Let's begin with the surface our binder covers on the target, a DUF1311 domain-containing protein from a Candidatus Melainabacteria bacterium. It is mostly helical and rich in aromatic and aliphatic side chains, with charged residues among them and a stretch of strand alongside. Nothing here is measured in an experiment: all structures and outcomes are computational, predicted by a model.

The target: MSDRSCSPAQIDAIATQLNAGNRDASNRLINECTLNLPGATQYFNDFRQNGEAILNGDPAATQRSEGIFRELANQERQLWSSMRDAANNRNPNGLCKMEIVEDAQAGPRINLTGDKCN

The starting minibinder, 66 residues long: DFPFYNFHYLEKFFQKVVKFANKKESLEEVEESYKKFVKMAEEEGLEEDKEFLTEMYELVKKVDKR

The two are predicted to dock like this:
Amino acid sequence: MSDRSCSPAQIDAIATQLNAGNRDASNRLINECTLNLPGATQYFNDFRQNGEAILNGDPAATQRSEGIFRELANQERQLWSSMRDAANNRNPNGLCKMEIVEDAQAGPRINLTGDKCN
Amino acid sequence: DFPFYNFHYLEKFFQKVVKFANKKESLEEVEESYKKFVKMAEEEGLEEDKEFLTEMYELVKKVDKR
């Protein structure tokens, strides 16, 4: 799990699907890359090791988990920006446009737009 | 239109788990969220997400029975 990073080849595949207008394939590949970030692995492993302390109300364990998520959000933002840039550089007229929208409550979000982004 | 199939909904579930630990959510409310998110993961074929959601929920149940 920690060895599965989102490679340049996977980013190219995502850019290809975005340019081709394949909304569902794009979302699935983006999610798979995002879940393979080292920060995602660290977050999952943190809960597996410390979830009982968190569930017992340990504030230090909870604060640590929240810090790990913050690092994951930074990695995710960088990854998603790379995907968007790859798609745009390959074909500025690609059928899906990728937007990264910041939500103070939900965190970063992907929005795929385009008349032929199916 | 739902653009997210990533760790953000897992974080939303984690936040409910934290609220449960602080006695601000009932086990029933956690179970409702668990079922909703598992269904989403199943519909998208995200088996690792489903496994992790299940791990979190099973731990919630274990702690609740103490």

The binder lays its opening loop near the target's strand and its first and third helices against the helical surface. A script chooses the substitutions, and we compare each variant with the baseline, the best design so far.

## Position 49

What is modeled first is D49G, and it appears to leave binding about the same. The aspartate, in the binder's third helix, only grazes target L35, and glycine makes no lasting contact, so there is probably little to lose. We keep the starting design.

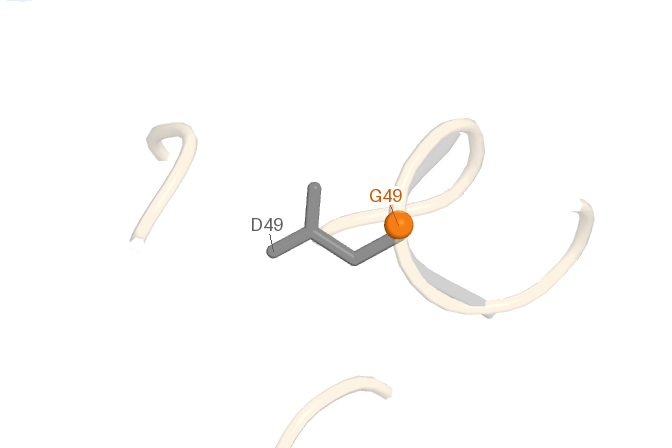
D49G, with the old binder overlaid on the new pose, the old side chain gray and the new residue orange; target residues, blue in these close-ups, are too distant to appear here. The close-ups each come from a single predicted structure, whose polar contacts are dashed; only those that persist from model to model count as bonds in the text.

## The opening loop

F2P+F4Y+Y5S+N6P is predicted to favor complex formation. Binder Y5 had no stable contact, whereas serine hydrogen-bonds to target E76, rests against W80 and pairs its backbone with P108. Binder P6 gives up asparagine's bond to target E76 but adds L35, while P2 meets target N111 and Y4 shifts to R109. Prolines may steady the loop, though we cannot divide the credit. All four enter the baseline.

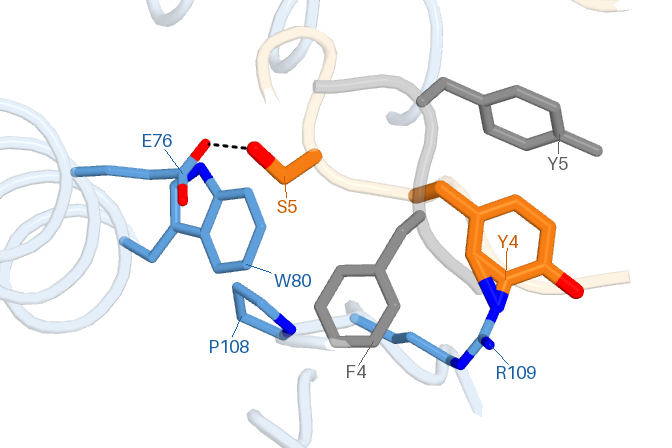
Y5S and F4Y near target E76, W80, P108 and R109, with the old binder overlaid on the new pose.

## Positions 52 and 56

What F52Q+M56W produces is much weaker predicted binding. In the binder's third helix, F52 nestles among target Y43, F44 and F47; glutamine keeps only F44. Tryptophan adds target Y43 to methionine's contact with F47. A polar amide may suit this aromatic patch poorly, or the tryptophan may crowd it.

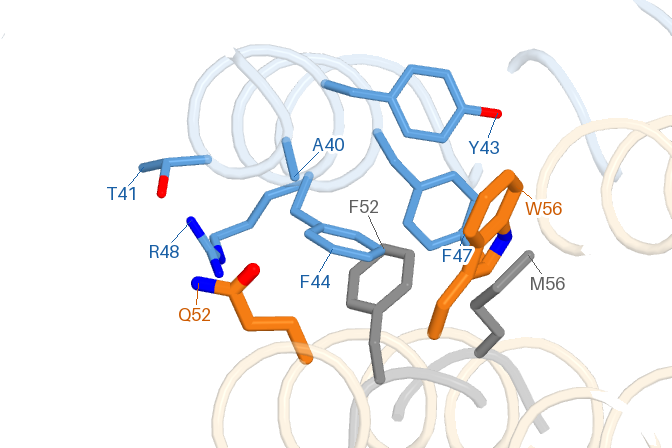
F52Q and M56W beside target Y43, F44, F47 and R48.

## Position 20

Next we model F20Y, and it appears to enhance binding. Either ring lies against target L55 from the binder's first helix. Elsewhere, binder Q15 gains a hydrogen bond to the backbone of target Q105, while other hydrogen bonds disappear, so the contacts offer no clear explanation. Y20 joins the baseline.

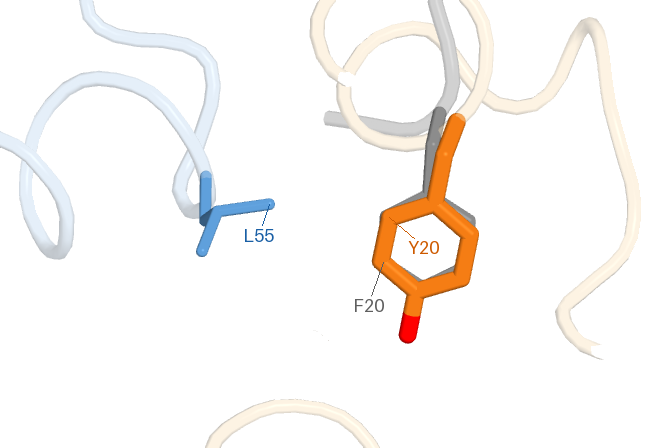
F20Y next to target L55.

## Positions 7 and 11

F7V+E11N likely disfavors complex formation, the model says. In the first helix, binder F7 spans target T34, L35, A40, L72 and E76. Valine keeps L72 and E76 and adds F69, but loses the rest. Asparagine retains glutamate's contact with target F69 and bonds to the backbone of Q105 and A106, apparently too little compensation.

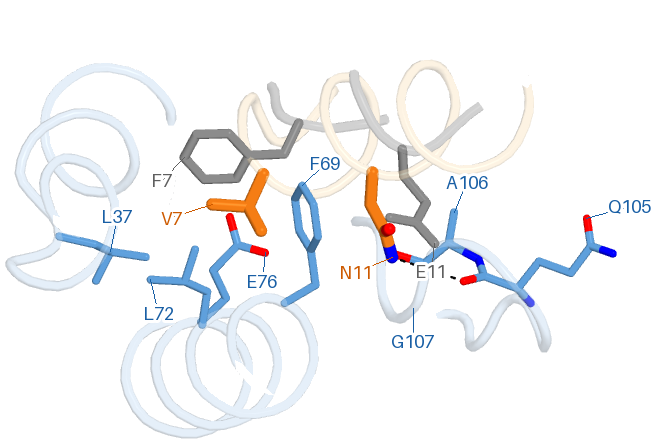
F7V and E11N near target F69, L72, E76, Q105 and A106.

## Positions 48 and 66

With E48D+R66F, we get far weaker predicted binding. Binder E48 leans on target F44, which the shorter aspartate no longer reaches. At the binder's tail, neither arginine nor phenylalanine holds a contact. The lost reach or an exposed hydrophobic ring could contribute, but neither clearly explains so large a drop.

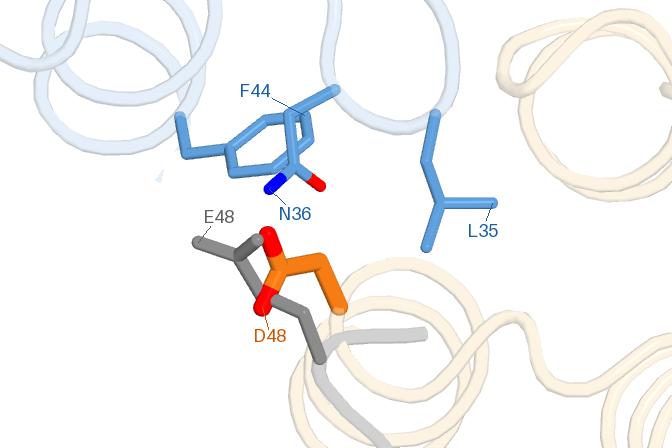
E48D with target L35, N36 and F44.

## Position 66

What is modeled here is R66Q, and it appears to leave binding essentially unaffected. Glutamine hydrogen-bonds to target E52, where the baseline's arginine has no persistent partner. A bond at an exposed chain end competes with water and may be worth little. We keep arginine.

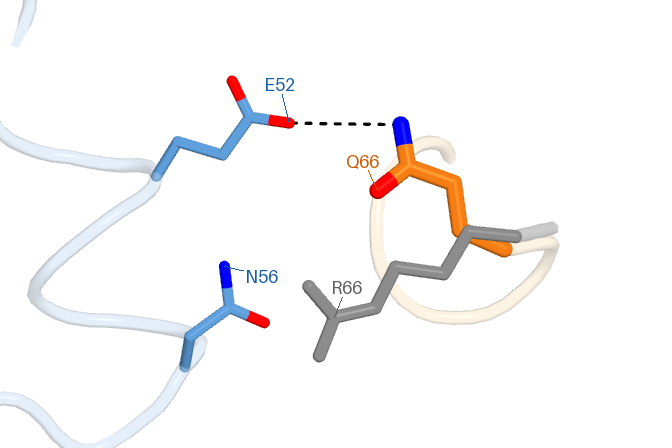
R66Q near target E52 and N56.

## Positions 11 and 55

E11M+E55M is expected to disfavor complex formation. Binder M11 extends beyond target F69 to L72 and A106. In the third helix, M55 touches target F47 but forfeits glutamate's salt bridge with R48. The added hydrophobic contact may not repay the lost charge pair.

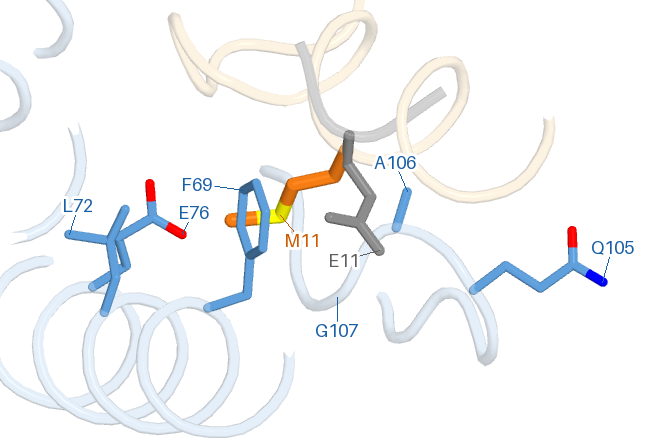
E11M among target F69, L72, E76 and A106.

## Positions 14 and 55

What F14Y+E55K yields is much weaker computed binding. Binder F14, in the first helix, contacts target I54 and S65; tyrosine keeps only I54. Lysine loses the salt bridge and brings a positive charge near target R48. Repulsion is plausible, as is a poorly accommodated hydroxyl.

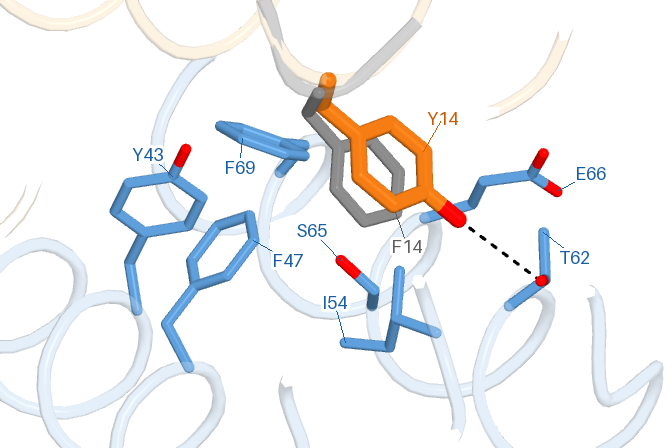
F14Y with target F47, I54, S65 and F69.

## Positions 7, 11, 18 and 52

We now model F7S+E11Q+V18Y+F52M, and it appears to impair binding severely. The pose shifts. Serine retains only target T34 from F7's contacts, and M52 only target F44. New hydrogen bonds join binder S7, Q11 and Y18 to target N31, E76 and E66, respectively, but binder S5 loses its own to E76. These polar links seem a poor trade for aromatic packing.

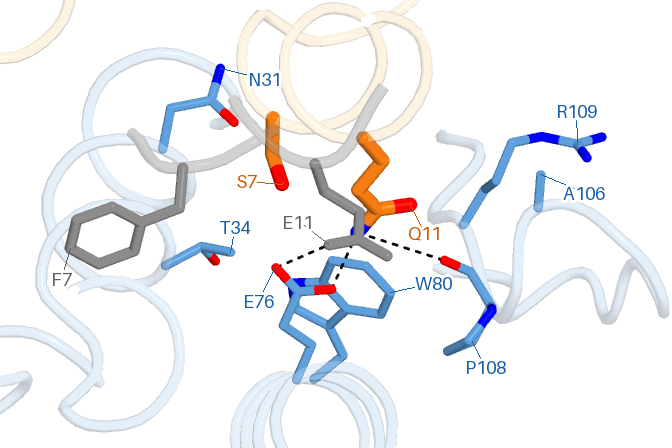
F7S and E11Q near target N31, T34 and E76, with the old binder overlaid on the new pose.

## Position 22

N22R is predicted to disfavor complex formation. Asparagine, in the binder's first helix, has no regular partner, and arginine merely brushes target T62. Binder Q15 loses its bond to target Q105, but the loop gains backbone bonds, leaving the decline unexplained.

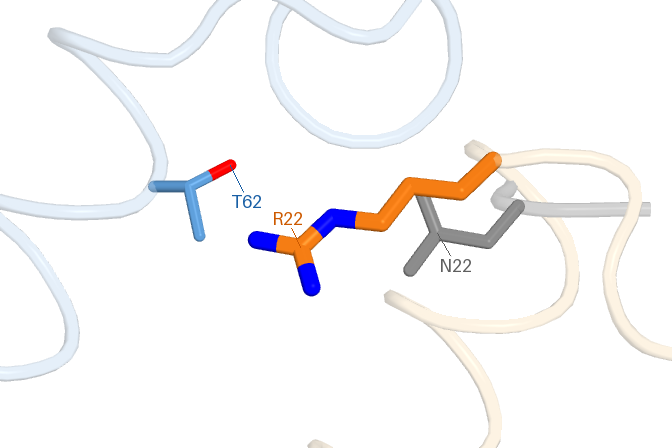
N22R beside target T62.

## Positions 4, 10, 55 and 63

From Y4H+L10F+E55Q+V63G comes far weaker predicted binding. Binder Y4 hydrogen-bonds to target R23 and lies against N27, I110 and N111; histidine hardly engages. Binder Q55 cannot form the salt bridge, and G63 loses valine's contact with target L55. These losses seem to outweigh binder F10 adding target F69 to leucine's F44.

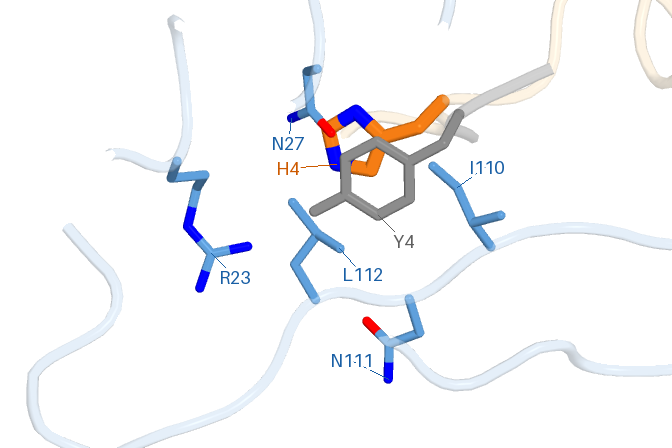
Y4H near target R23, N27, I110 and N111.

## Positions 1, 46, 52 and 56

What is modeled this time is D1Q+L46K+F52I+M56D, and it appears to impair binding greatly. The binder's first residue stays peripheral, and K46 lies closer against target L35 than leucine did. Binder I52 loses target F47, while D56 hydrogen-bonds to target Y43 but sets a charge against aromatic rings. That may be costly, though the pose also shifts.

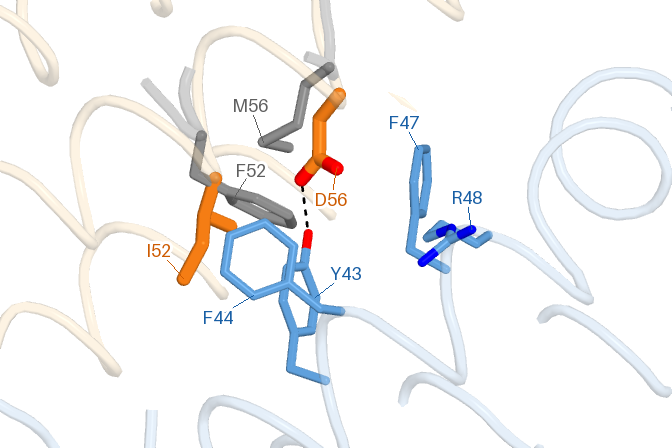
F52I and M56D against target Y43, F44 and F47.

## Positions 1, 14, 52 and 66

D1P+F14M+F52M+R66Q likely disfavors complex formation strongly, by the model's account. Both binder ends make only glancing contact. Binder M14 trades target I54 and S65 for Y43 and F47, and M52 keeps only target F44. R66Q alone changed little, so suspicion falls on replacing rigid rings with flexible chains.

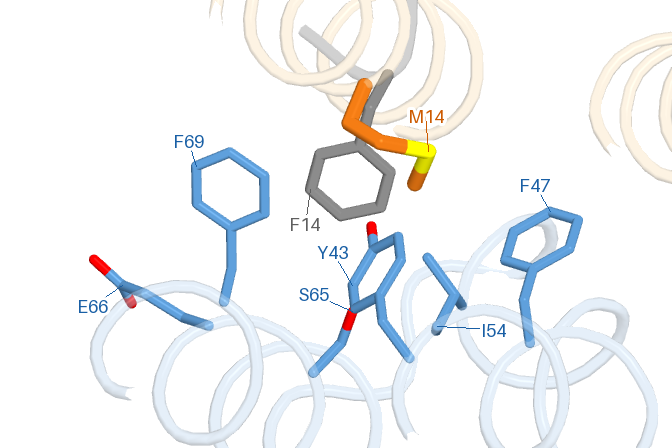
F14M among target Y43, F47, I54 and S65.

## Positions 7 and 59

What F7W+L59G gives is much weaker modeled binding. Tryptophan keeps target A40 and L72 and adds F69, but loses T34, L35 and E76. In the third helix, glycine abandons leucine's packing against target F47, G51 and L55, and may loosen the helix too. Either substitution could be responsible.

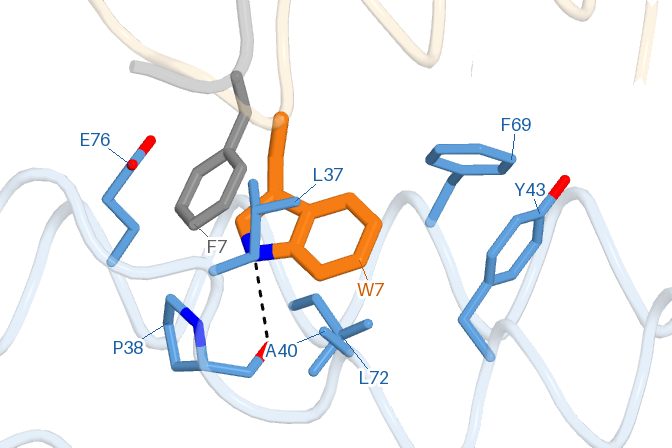
F7W with target A40, F69, L72 and E76.

## Positions 12 and 49

Here we model K12L+D49I, and it appears to enhance binding. Isoleucine settles against target L35, which aspartate only skimmed, while L12 drops lysine's faint contact with target A106. Binder Y4 also gains a backbone bond with target I110. Since glycine at 49 changed little, added hydrophobic contact is a likelier reason than removing that charge, though L12 may contribute. Both enter the baseline.

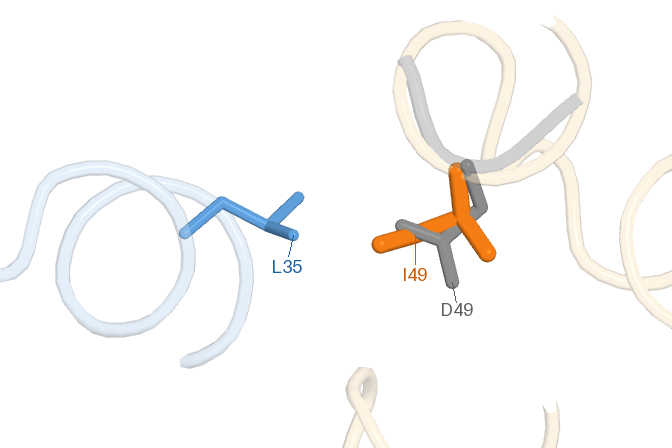
D49I next to target L35.

## Position 7

F7V alone is predicted to strongly disfavor complex formation. Valine again picks up target F69 but loses T34, L35 and A40, and binder Y4's backbone bond to target I110 disappears. With the substitution isolated, we can infer that the ring's reach matters.

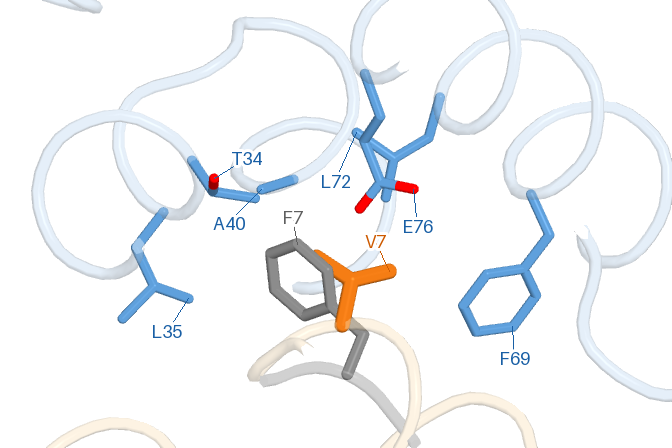
F7V among target T34, L35, A40, F69 and L72.

## Positions 7 and 19

What F7V+K19D produces is far weaker predicted binding. Valine loses the same contacts, despite a backbone hydrogen bond to target E76. Neither residue at 19, in the binder's first helix, engages the target, so F7V probably suffices to explain the drop.

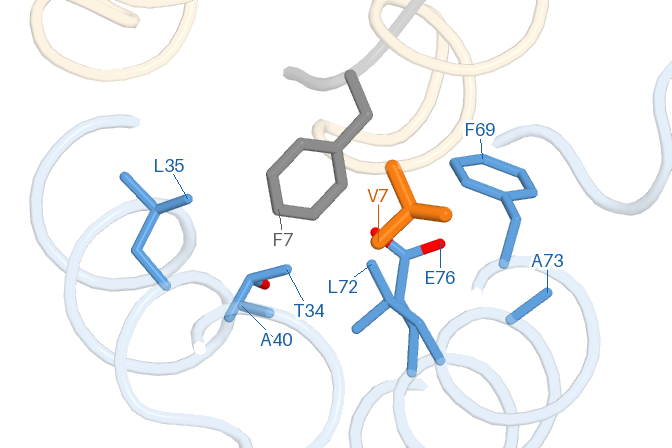
F7V with target T34, L35, A40, L72 and E76.

## What this target wants

Our best design carries F2P+F4Y+Y5S+N6P+K12L+F20Y+D49I. It has a confidently modeled interface and is predicted to bind far better than the start.

Its sequence: DPPYSPFHYLELFFQKVVKYANKKESLEEVEESYKKFVKMAEEEGLEEIKEFLTEMYELVKKVDKR

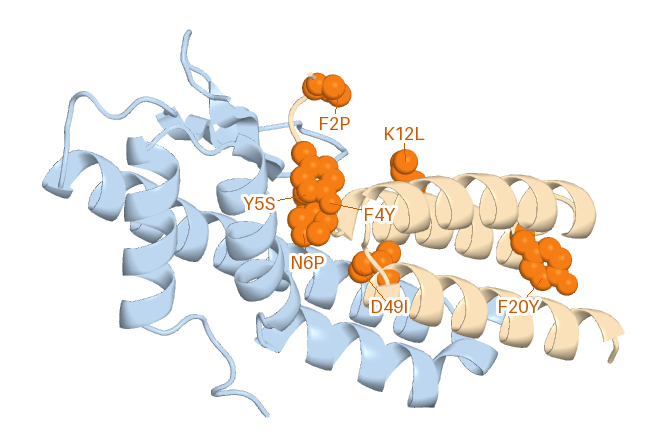
The final complex, target pale blue and binder pale orange, with side chains that differ from the start as orange spheres.

The predictions favor phenylalanine at binder position 7, bridging target T34, L35, A40 and L72. They also favor it at 14, by target I54 and F69, and at 52, against target Y43, F44 and F47, although those positions change only in combinations. Around them, the favored design keeps nonpolar side chains: binder I49 on target L35, M56 and L59 on target F47, and V17, V60 and V63, with the ring of Y20, around target L55.

For polar contacts, the predictions favor glutamate at binder 55, opposite target R48, and a proline-rich opening loop in which S5 bonds to target E76 and the backbone of Y4 to target I110. They argue against shrinking the aromatic anchors, putting charge into the aromatic patch, cutting packed helix residues down to glycine, or trading any of this packing for extra hydrogen bonds.